Engineer: The target is papillomavirus protein E6, and the binder is a nanobody, numbered sequentially rather than by an antibody scheme.

Target sequence: MEPVYSIPALCRLCRVTIDRLHLPCLFCHNVLSLGDLYSFMFKDLNVVIRGYRLFACCVNCLLISANYEMQQYYQCTANASTVQCLTRKSLLFLYVRCDVCMKPLSATEKFDCLTKNDEMHLVRSIWRGTCRLCRKK

Starting nanobody: EVQLVESGGGLVQPGGSLRLSCAASGYTGSPLGFGWYRQAPGKGREFVAAILGTSSTNYADSVKGRFTISRDNSKNTVYLQMNSLRAEDTAVYYCAARLSVDDDKEYWGQGTQVTVSS

Predicted starting complex, target first:
């Protein structure tokens, strides 16, 4: 069983600030910029241990990943109200990621989906909607 | 459970070519990405090449222009075409796969030996 580290947990463990982390991307192997590190952290993703090295994921590779998963693992589309019927749960209790950037939706963003009755997509058995940043285009 | 099996390794002369294959089984979808890594005796495992999604590829500087990674999703198979092989390419080559960006688990093959020697 491998330990699971968030960026904040890793910073506490190593006693460094986030700007001191030099983590390569899982996919492109380029070292993450500070902006990439914040993106990874805010998207609720965990550092991956590969042997004795630690890896994260840069913004560009996250966008490619989101698009690929939509193309390959798309299951269905339903409006937000229908999603609540299908799952028998309020969206507020459902884990939802952004279609575009993979950010987990906040309670407020899930409420936006309900208010606008947005189209949502089921991808790899996880519902996707639109976060406020990606909603602005 | 997901298993990766490498094949195509062997003994080859400098300047020669080999094509490595890695088939993923025990999984019904197409993995998000594949990578090739290698480990020479007495050294750590190093990155060789990766493919993310359909066609986003990256290579280590030492192999760029000589090696090509590709994938065939109908067979859940990743390939490494290795051209202009050199003695320093001698290593055990491992493939790896990731199913999604938020999956903690990484799948590795058992490795295939590539030896470049006259």
């Amino acid at each position: 069983m491998e330990p699971v580290y968030s960026i904040p947990a890793l910073c506490r463990l190593c006693r460094v600030t986030i700007d001191r982390l030099h983590l390569p991307c899982l996919f492109c192997h380029n070292v993450l910029s500070l902006g990439d590190l914040y993106s990874f952290m805010f998207k609720d993703l965990n550092v991956v241990i590969r042997g004795y090295r630690l890896f994260a994921c840069c913004v560009n590779c996250l966008l490619i990943s989101a698009n690929y998963e939509m193309q390959q693992y798309y299951q269905c589309t339903a409006n937000a109200s229908t999603v609540q019927c299908l799952t028998r749960k309020s969206l507020l209790f459902l884990y939802v990621r952004c279609d575009v950037c993979m950010k987990p939706l906040s309670a407020t963003e899930k409420f936006d989906c309900l208010t606008k009755n947005d189209e949502m997509h089921l991808v790899r058995s996880i519902w996707r909607g639109t976060c406020r940043l990606c909603r602005k285009k | 459970e997901v298993q990766l099996v490498e094949s195509g390794g062997g003994l080859v002369q400098p300047g020669g070519s080999l094509r490595l294959s890695c088939a993923a089984s025990g999984y019904t979808g197409s993995p998000l990405g594949f990578g090739w890594y290698r480990q020479a005796p007495g050294k750590g495992r190093e990155f060789v090449a990766a493919i993310l999604g359909t066609s986003s590829t990256n290579y280590a500087d030492s192999v760029k222009g000589r090696f090509t990674i590709s994938r065939d999703n109908s067979k859940n198979t990743v390939y490494l075409q290795m051209n202009s092989l050199r003695a320093e390419d001698t290593a055990v080559y491992y493939c790896a796969a990731r199913l999604s960006v938020d999956d903690d688990k990484e799948y590795w093959g058992q490795g295939t030996q590539v030896t470049v020697s006259s």

Analyst: All structures and binding outcomes here come from computation, not measurement.

Engineer: What happens with G53V in CDR2 and E106D in CDR3?

Analyst: The design is predicted to bind far more weakly than the starting baseline and has no reliable pose. Binder Gly53 only grazes target Tyr68, while binder Glu106 forms a salt bridge with target Arg50. Valine may crowd its surroundings, or the shorter aspartate may fall short of the arginine.

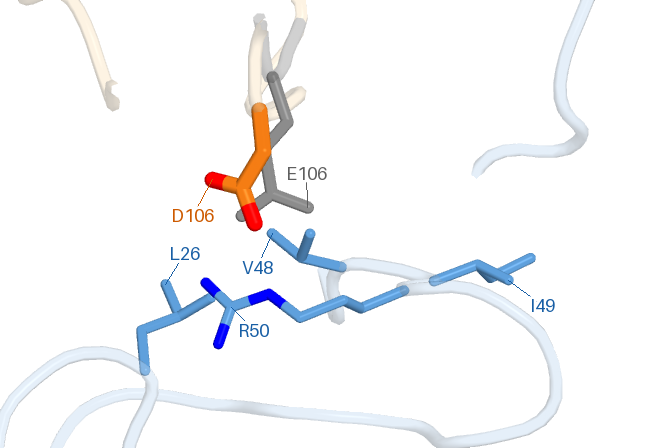
E106D is overlaid on the earlier pose near Val48 and Arg50, with the old side chain gray, the new one orange and target residues blue. Throughout, dashed lines are the polar contacts of just the one model drawn; some don't hold up in repeat predictions, and the text doesn't count them.

Engineer: How about Y27V in CDR1 with D102E in CDR3?

Analyst: This pair comes out ahead in the prediction and becomes the baseline. Valine gives up the tyrosine's hydrogen bond and packing with target Tyr73. Glu102 keeps the salt bridge to target Arg97 and adds packing against that residue and Met102, despite lying near the target's like-charged Glu69. Its extra reach may explain the gain, though neither replacement is isolated.

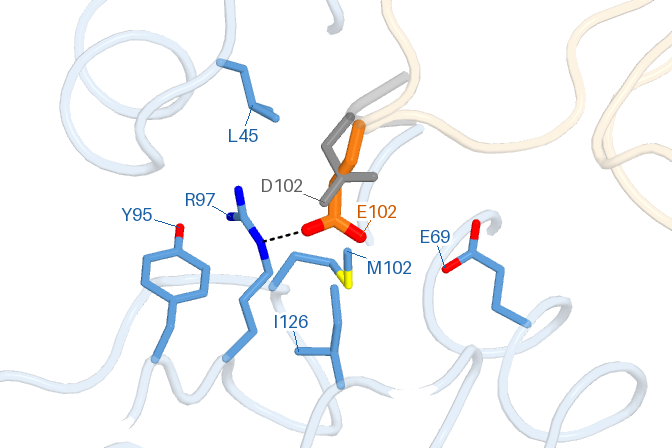
D102E is shown with target Glu69, Arg97 and Met102.

Engineer: On that baseline, what do S30L in CDR1 and G53W do?

Analyst: They are expected to hurt badly. Position 30 loses its backbone hydrogen bond to target Tyr73, and the nanobody takes a different pose, with Trp53 against target Leu10, Leu13, Cys14 and Leu54. Possibly the large ring does not fit the original arrangement.

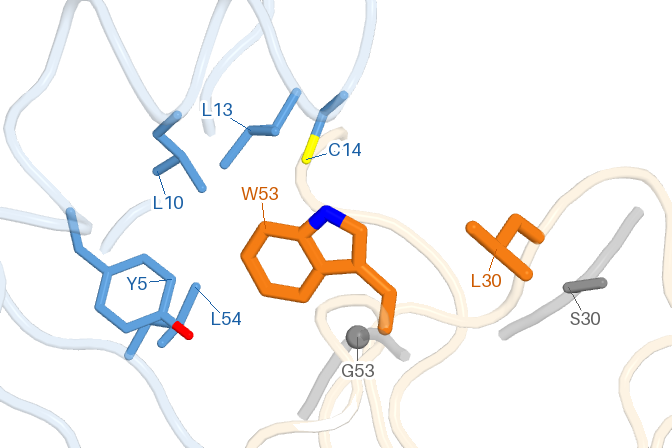
G53W and S30L are shown with target Leu10, Leu13, Cys14 and Leu54, the old binder overlaid on the new pose.

Engineer: And S30D, N58P and E106L?

Analyst: Predicted binding is much weaker, with no dependable pose. In the baseline, binder Ser30 bonds to target Tyr73, Asn58 in CDR2 rests against target Cys28, and Glu106 pairs with target Arg50. Leucine cannot form that salt bridge and proline constrains the backbone, but the cause stays open.

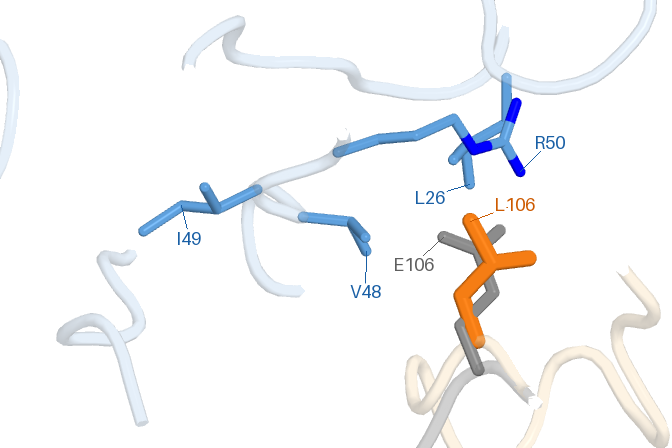
E106L is overlaid on the earlier pose beside target Val48 and Arg50.

Engineer: What about G29A in CDR1, with R98Q and D104T in CDR3?

Analyst: These are predicted to stabilize the complex, and all three join the baseline. Ala29 rests against target Tyr73, and Thr104 against target Asn46 and Val48, where the old residues hardly made contact. Gln98 still lies against target Leu26 and Phe27 but also hydrogen-bonds to Arg50, plausibly an easier neighbor for a neutral amide than for another arginine. Binder Leu32, Asn58 and Ala97 gain hydrogen bonds involving backbone, while binder Tyr37 loses its bond to Arg50. No single replacement can take the credit.

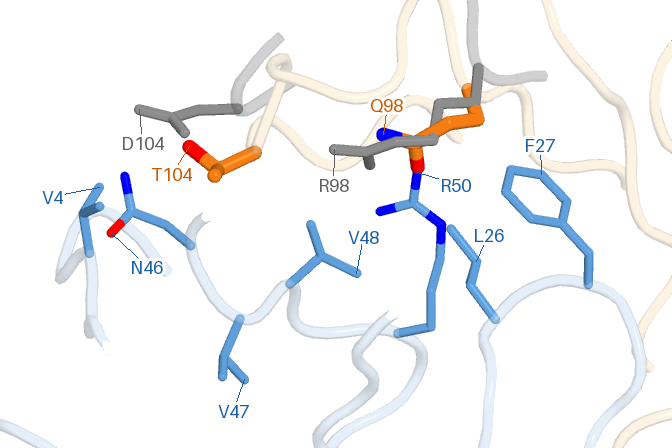
R98Q and D104T are shown with target Leu26, Phe27, Asn46, Val48 and Arg50.

Engineer: How does L32H in CDR1 fare with E102F and D103E?

Analyst: It falls far behind the new baseline in the prediction. His32 hydrogen-bonds to target Ser65 and Arg124 but loses leucine's contact with Phe27 and its backbone bond to Tyr73. Phe102 still touches target Arg97, without the salt bridge, and position 103 stays peripheral. The new polar bonds apparently cannot make up for the losses.

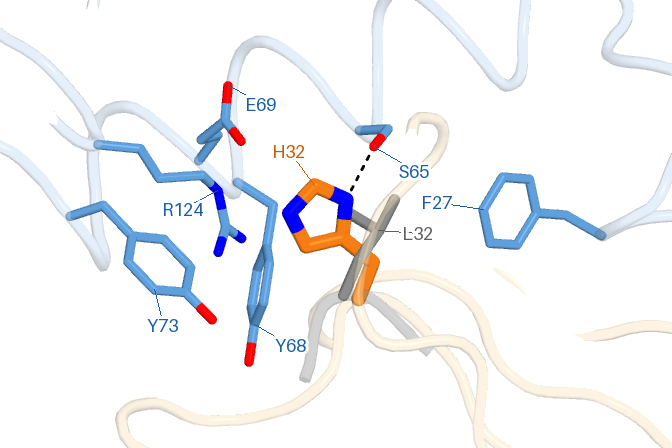
L32H is shown among target Phe27, Ser65, Tyr68 and Arg124.

Engineer: What if L32F is paired with L99G in CDR3?

Analyst: The pair is expected to hurt. Phe32 keeps leucine's packing partners and adds target Ile64, but the pose shifts. Binder positions 30, 32 and 99 all lose backbone bonds to target Tyr73, and Ala29 loses contact with it. A bulkier ring or a more flexible CDR3 could be responsible.

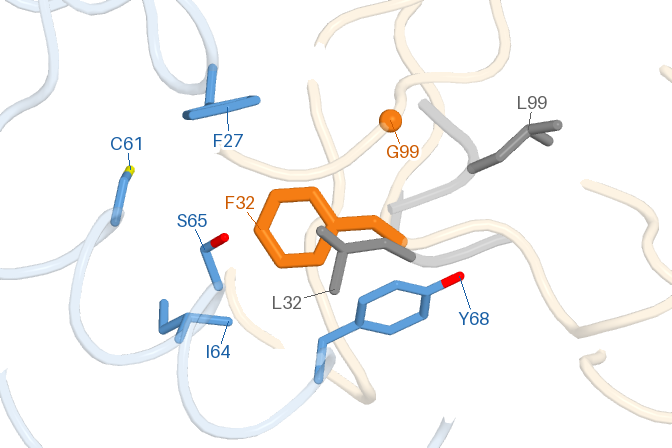
L32F and L99G are shown near target Phe27, Ile64 and Tyr68, the old binder overlaid on the new pose.

Engineer: What comes of G33F in CDR1 with G53L?

Analyst: They are predicted to destabilize the complex greatly, leaving no trustworthy pose. The two glycines only brush target Phe27 and Tyr68, respectively. Slight contact need not mean spare room, since glycine can permit close approaches and backbone shapes that larger residues cannot.

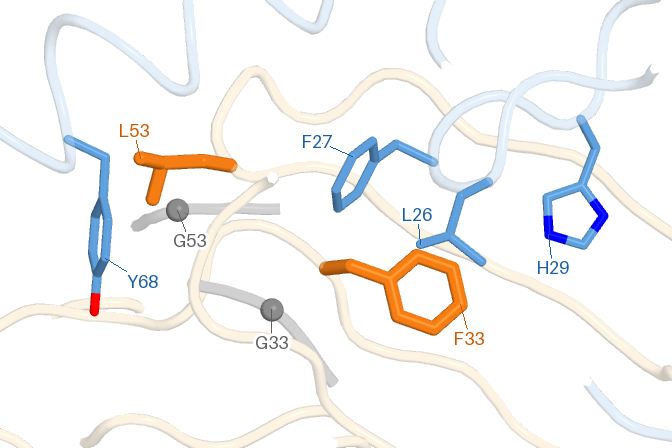
G33F and G53L are shown with target Leu26, Phe27, His29 and Tyr68.

Engineer: And L32I with the CDR3 replacements V101L and E106V?

Analyst: That design is predicted to bind more weakly. Ile32 trades target Ser65 for Glu69 and Tyr73 as packing partners, and Leu101 leaves target Leu45 but reaches Phe27, Cys57 and Ser65. Val106 touches target Arg50 yet cannot reproduce glutamate's hydrogen bonds to the backbone of Arg50 and Gly51. Binder Pro31 and Ala97 lose backbone bonds too, which may outweigh the added packing.

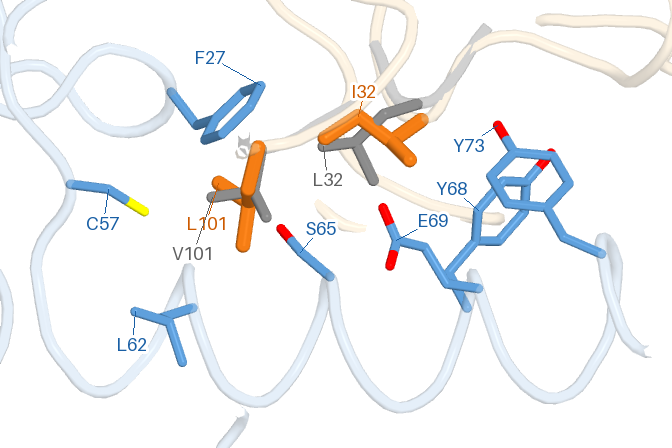
L32I and V101L are shown with target Phe27, Leu62, Ser65 and Tyr68.

Engineer: What do S30N and L99I change?

Analyst: The prediction is about level, so the baseline stays. Asn30 keeps the backbone bond to target Tyr73, Ile99 switches its own from Tyr73 to target Arg124, and binder Pro31 loses its bond to target Tyr68. Positions 30 and 99 bond through the main chain, which may explain their tolerance of these modest changes.

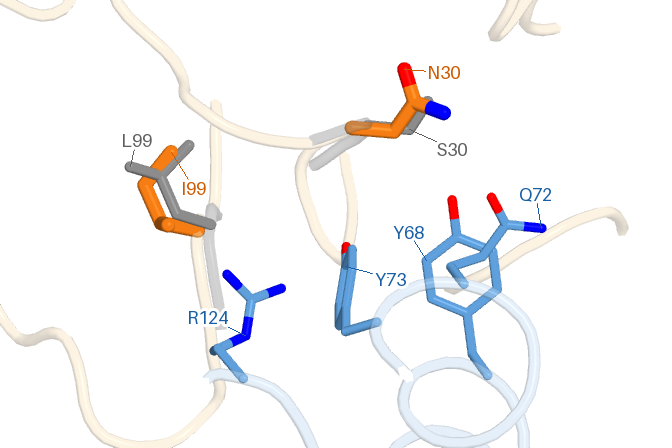
S30N and L99I are shown with target Tyr68, Tyr73 and Arg124.

Engineer: How about Q98L and K105W, both in CDR3?

Analyst: Much weaker binding is predicted. Leu98 keeps target Phe27 but loses Leu26 and the hydrogen bond to Arg50. Trp105 drops lysine's backbone bond to Arg50 and merely skims target Glu2. Binder Glu106 exchanges its bonds to the target backbone for a salt bridge with Arg50, which apparently cannot replace that network.

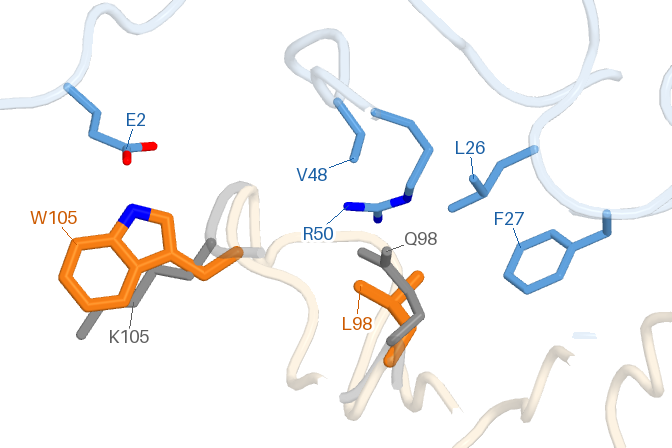
Q98L and K105W are shown with target Glu2, Leu26, Phe27 and Arg50.

Engineer: What is the outcome for P31Y, G33L and L99N?

Analyst: They come out far behind in the prediction. Tyr31 retains the backbone bond to target Tyr68, Leu33 settles against target Leu26 and Phe27, and Asn99 moves its backbone bond to target Arg124. Binder Ala29 and Leu32 lose their hold on target Tyr73, and the framework's Asn73 loses its bond to Tyr68. Added bulk in CDR1 may disturb the fit around both tyrosines.

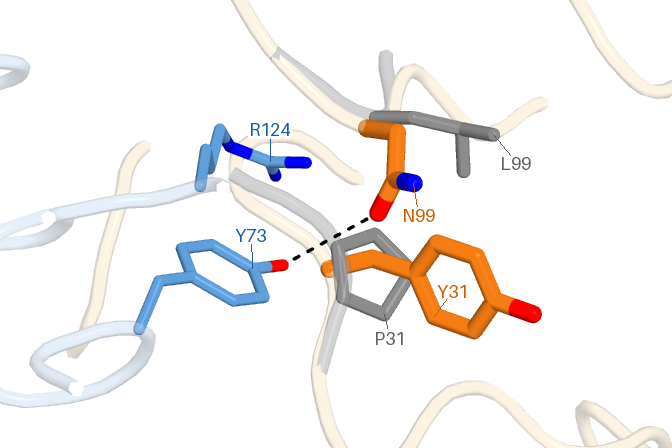
L99N and P31Y are shown with target Tyr73 and Arg124.

Engineer: And L32I together with G53E?

Analyst: A large loss of binding is expected, and no pose is convincing. Binder Leu32 normally nestles against target Phe27, Ser65 and Tyr68. Isoleucine there allowed a defined pose earlier, so suspicion falls on the charged side chain at position 53, beside Tyr68.

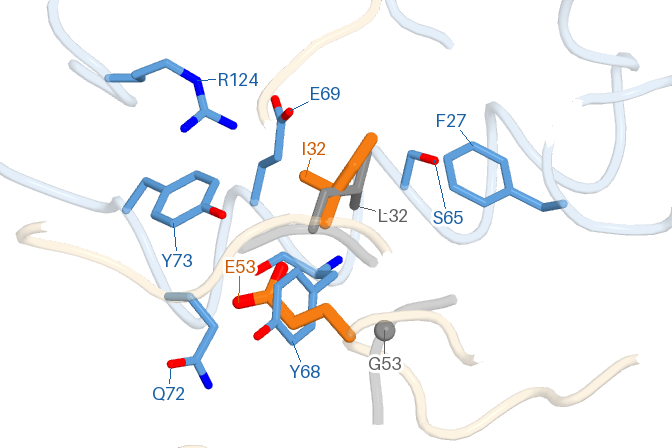
L32I and G53E are overlaid on the earlier pose near target Phe27, Ser65 and Tyr68.

Engineer: What about P31T, L52H and G53R?

Analyst: The complex is predicted to be far less stable, again without a credible pose. Leu52 in CDR2 covers a hydrophobic patch of target Phe27, Cys61 and Ile64, which polar histidine may suit poorly. Losing Pro31's rigidity or Gly53's small size could matter as well.

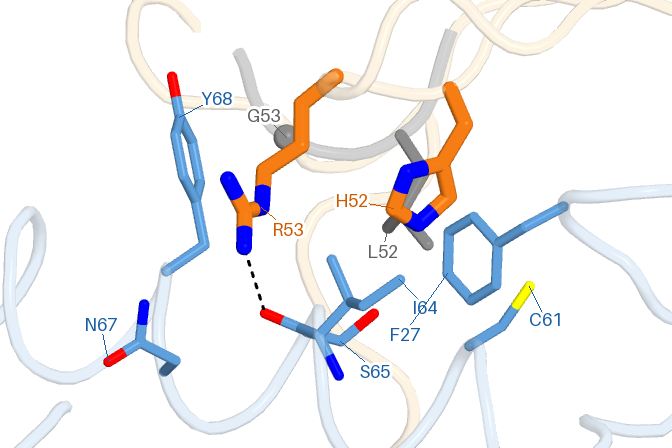
L52H and G53R are shown with target Phe27, Cys61, Ile64 and Tyr68.

Engineer: How do L32V and E102N do?

Analyst: They are expected to hurt considerably. Val32 keeps the same target partners as leucine. Asn102 touches target Leu45 and bonds to the backbone of Asn46, but abandons Arg97, while binder Pro31 and Leu99 lose backbone bonds to the target tyrosines. The missing salt bridge is a plausible cause.

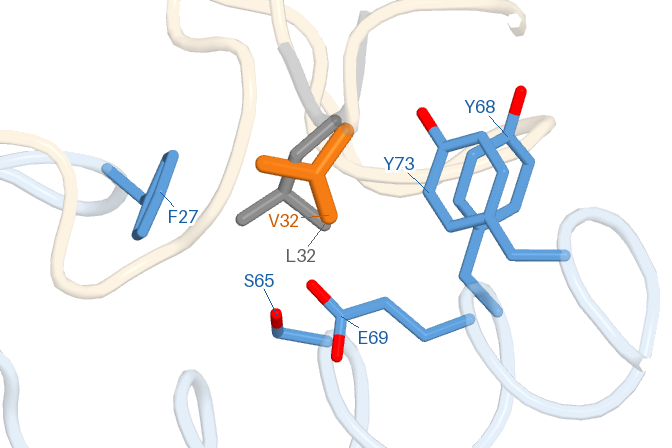
L32V is shown with target Phe27, Ser65, Tyr68 and Tyr73.

Engineer: What happens with L52W, Q98F and E102I?

Analyst: This design trails far behind in the prediction. Trp52 swaps target Ile64 for Cys28. Phe98 and Ile102 touch target Arg50 and Arg97, respectively, but offer neither a hydrogen bond nor a charge. Binder Ala97 and Glu106 also lose their bonds to Arg50, suggesting that these arginines need polar partners.

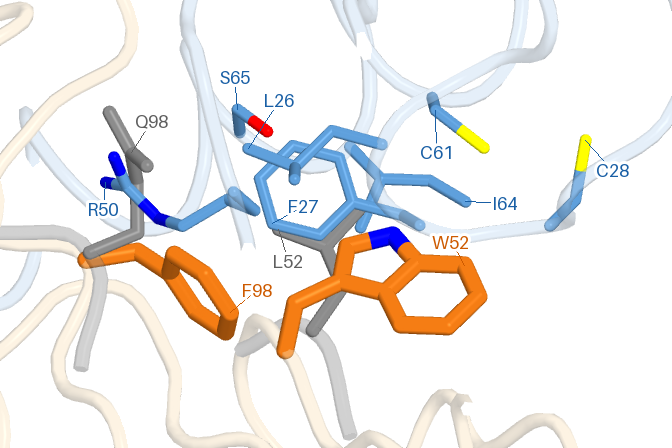
L52W and Q98F are shown with target Phe27, Cys28, Arg50 and Ile64.

Engineer: And the combination of L32I, L99I and E102D?

Analyst: It is predicted to bind more weakly. Ile32 exchanges target Ser65 for Glu69 and loses its backbone bond to Tyr73, while Ile99 keeps its own. Asp102 forms salt bridges with target Arg97 and Arg124 but lacks glutamate's packing against Arg97. Binder Pro31 and Ala97 lose backbone bonds, so keeping the charge seems insufficient in this combination.

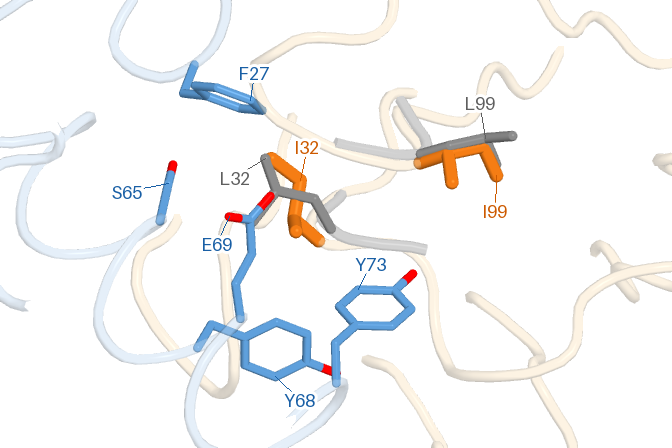
L32I and L99I are shown with target Phe27, Tyr68, Glu69 and Tyr73.

Engineer: What do P31L, L32K and G53L give?

Analyst: They are predicted to destabilize the complex severely, and the pose is unresolved. Lysine brings a charge to where leucine meets target Phe27 and Tyr68, and binder Pro31 and Gly53, both beside Tyr68, give way to larger residues. Any of these could spoil the fit.

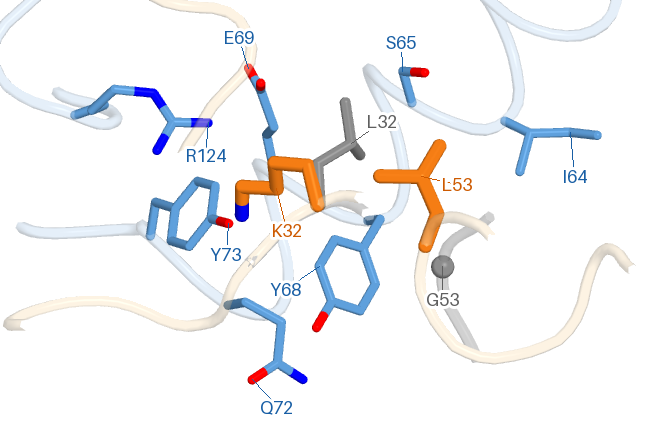
L32K and G53L are overlaid on the earlier pose near target Ser65, Tyr68 and Tyr73.

Engineer: Which design is best overall?

Analyst: The one carrying Y27V, G29A, R98Q, D102E and D104T. It is predicted to bind far more tightly than the start, with a confidently modelled interface.

Its sequence: EVQLVESGGGLVQPGGSLRLSCAASGVTASPLGFGWYRQAPGKGREFVAAILGTSSTNYADSVKGRFTISRDNSKNTVYLQMNSLRAEDTAVYYCAAQLSVEDTKEYWGQGTQVTVSS

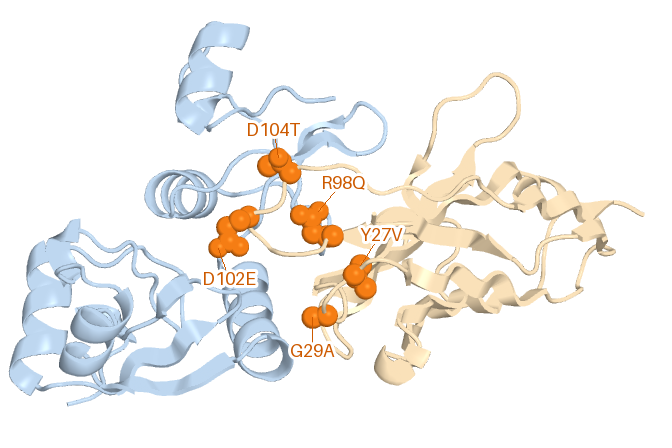
The whole final complex is shown with the target pale blue, the binder pale orange and the changed side chains as orange spheres.

Engineer: So what does this target want from a binder?

Analyst: The predictions favor leucines at binder positions 32 and 52, covering target Phe27 and the helix from Cys61 to Tyr68. They favor a compact CDR1, with Ala29 against target Tyr73 and backbone bonds from positions 30 to 32 to the two tyrosines. Framework Arg71 and Asn73 also bond to target Tyr68.

In CDR3, they favor polar partners around target Arg50: Gln98, Glu106 and the backbone of residues 97 and 105. Glutamate at 102 suits target Arg97, and the small Val101 and Thr104 fit against the target near Leu45 and Val48.

They disfavor hydrophobic replacements at 98, 102 or 106, bulk at 33, and trading backbone bonds for extra packing. Every design replacing Gly53 fares far worse in the prediction and loses the original pose. Since replacements always come in groups, these preferences for single positions remain inferences.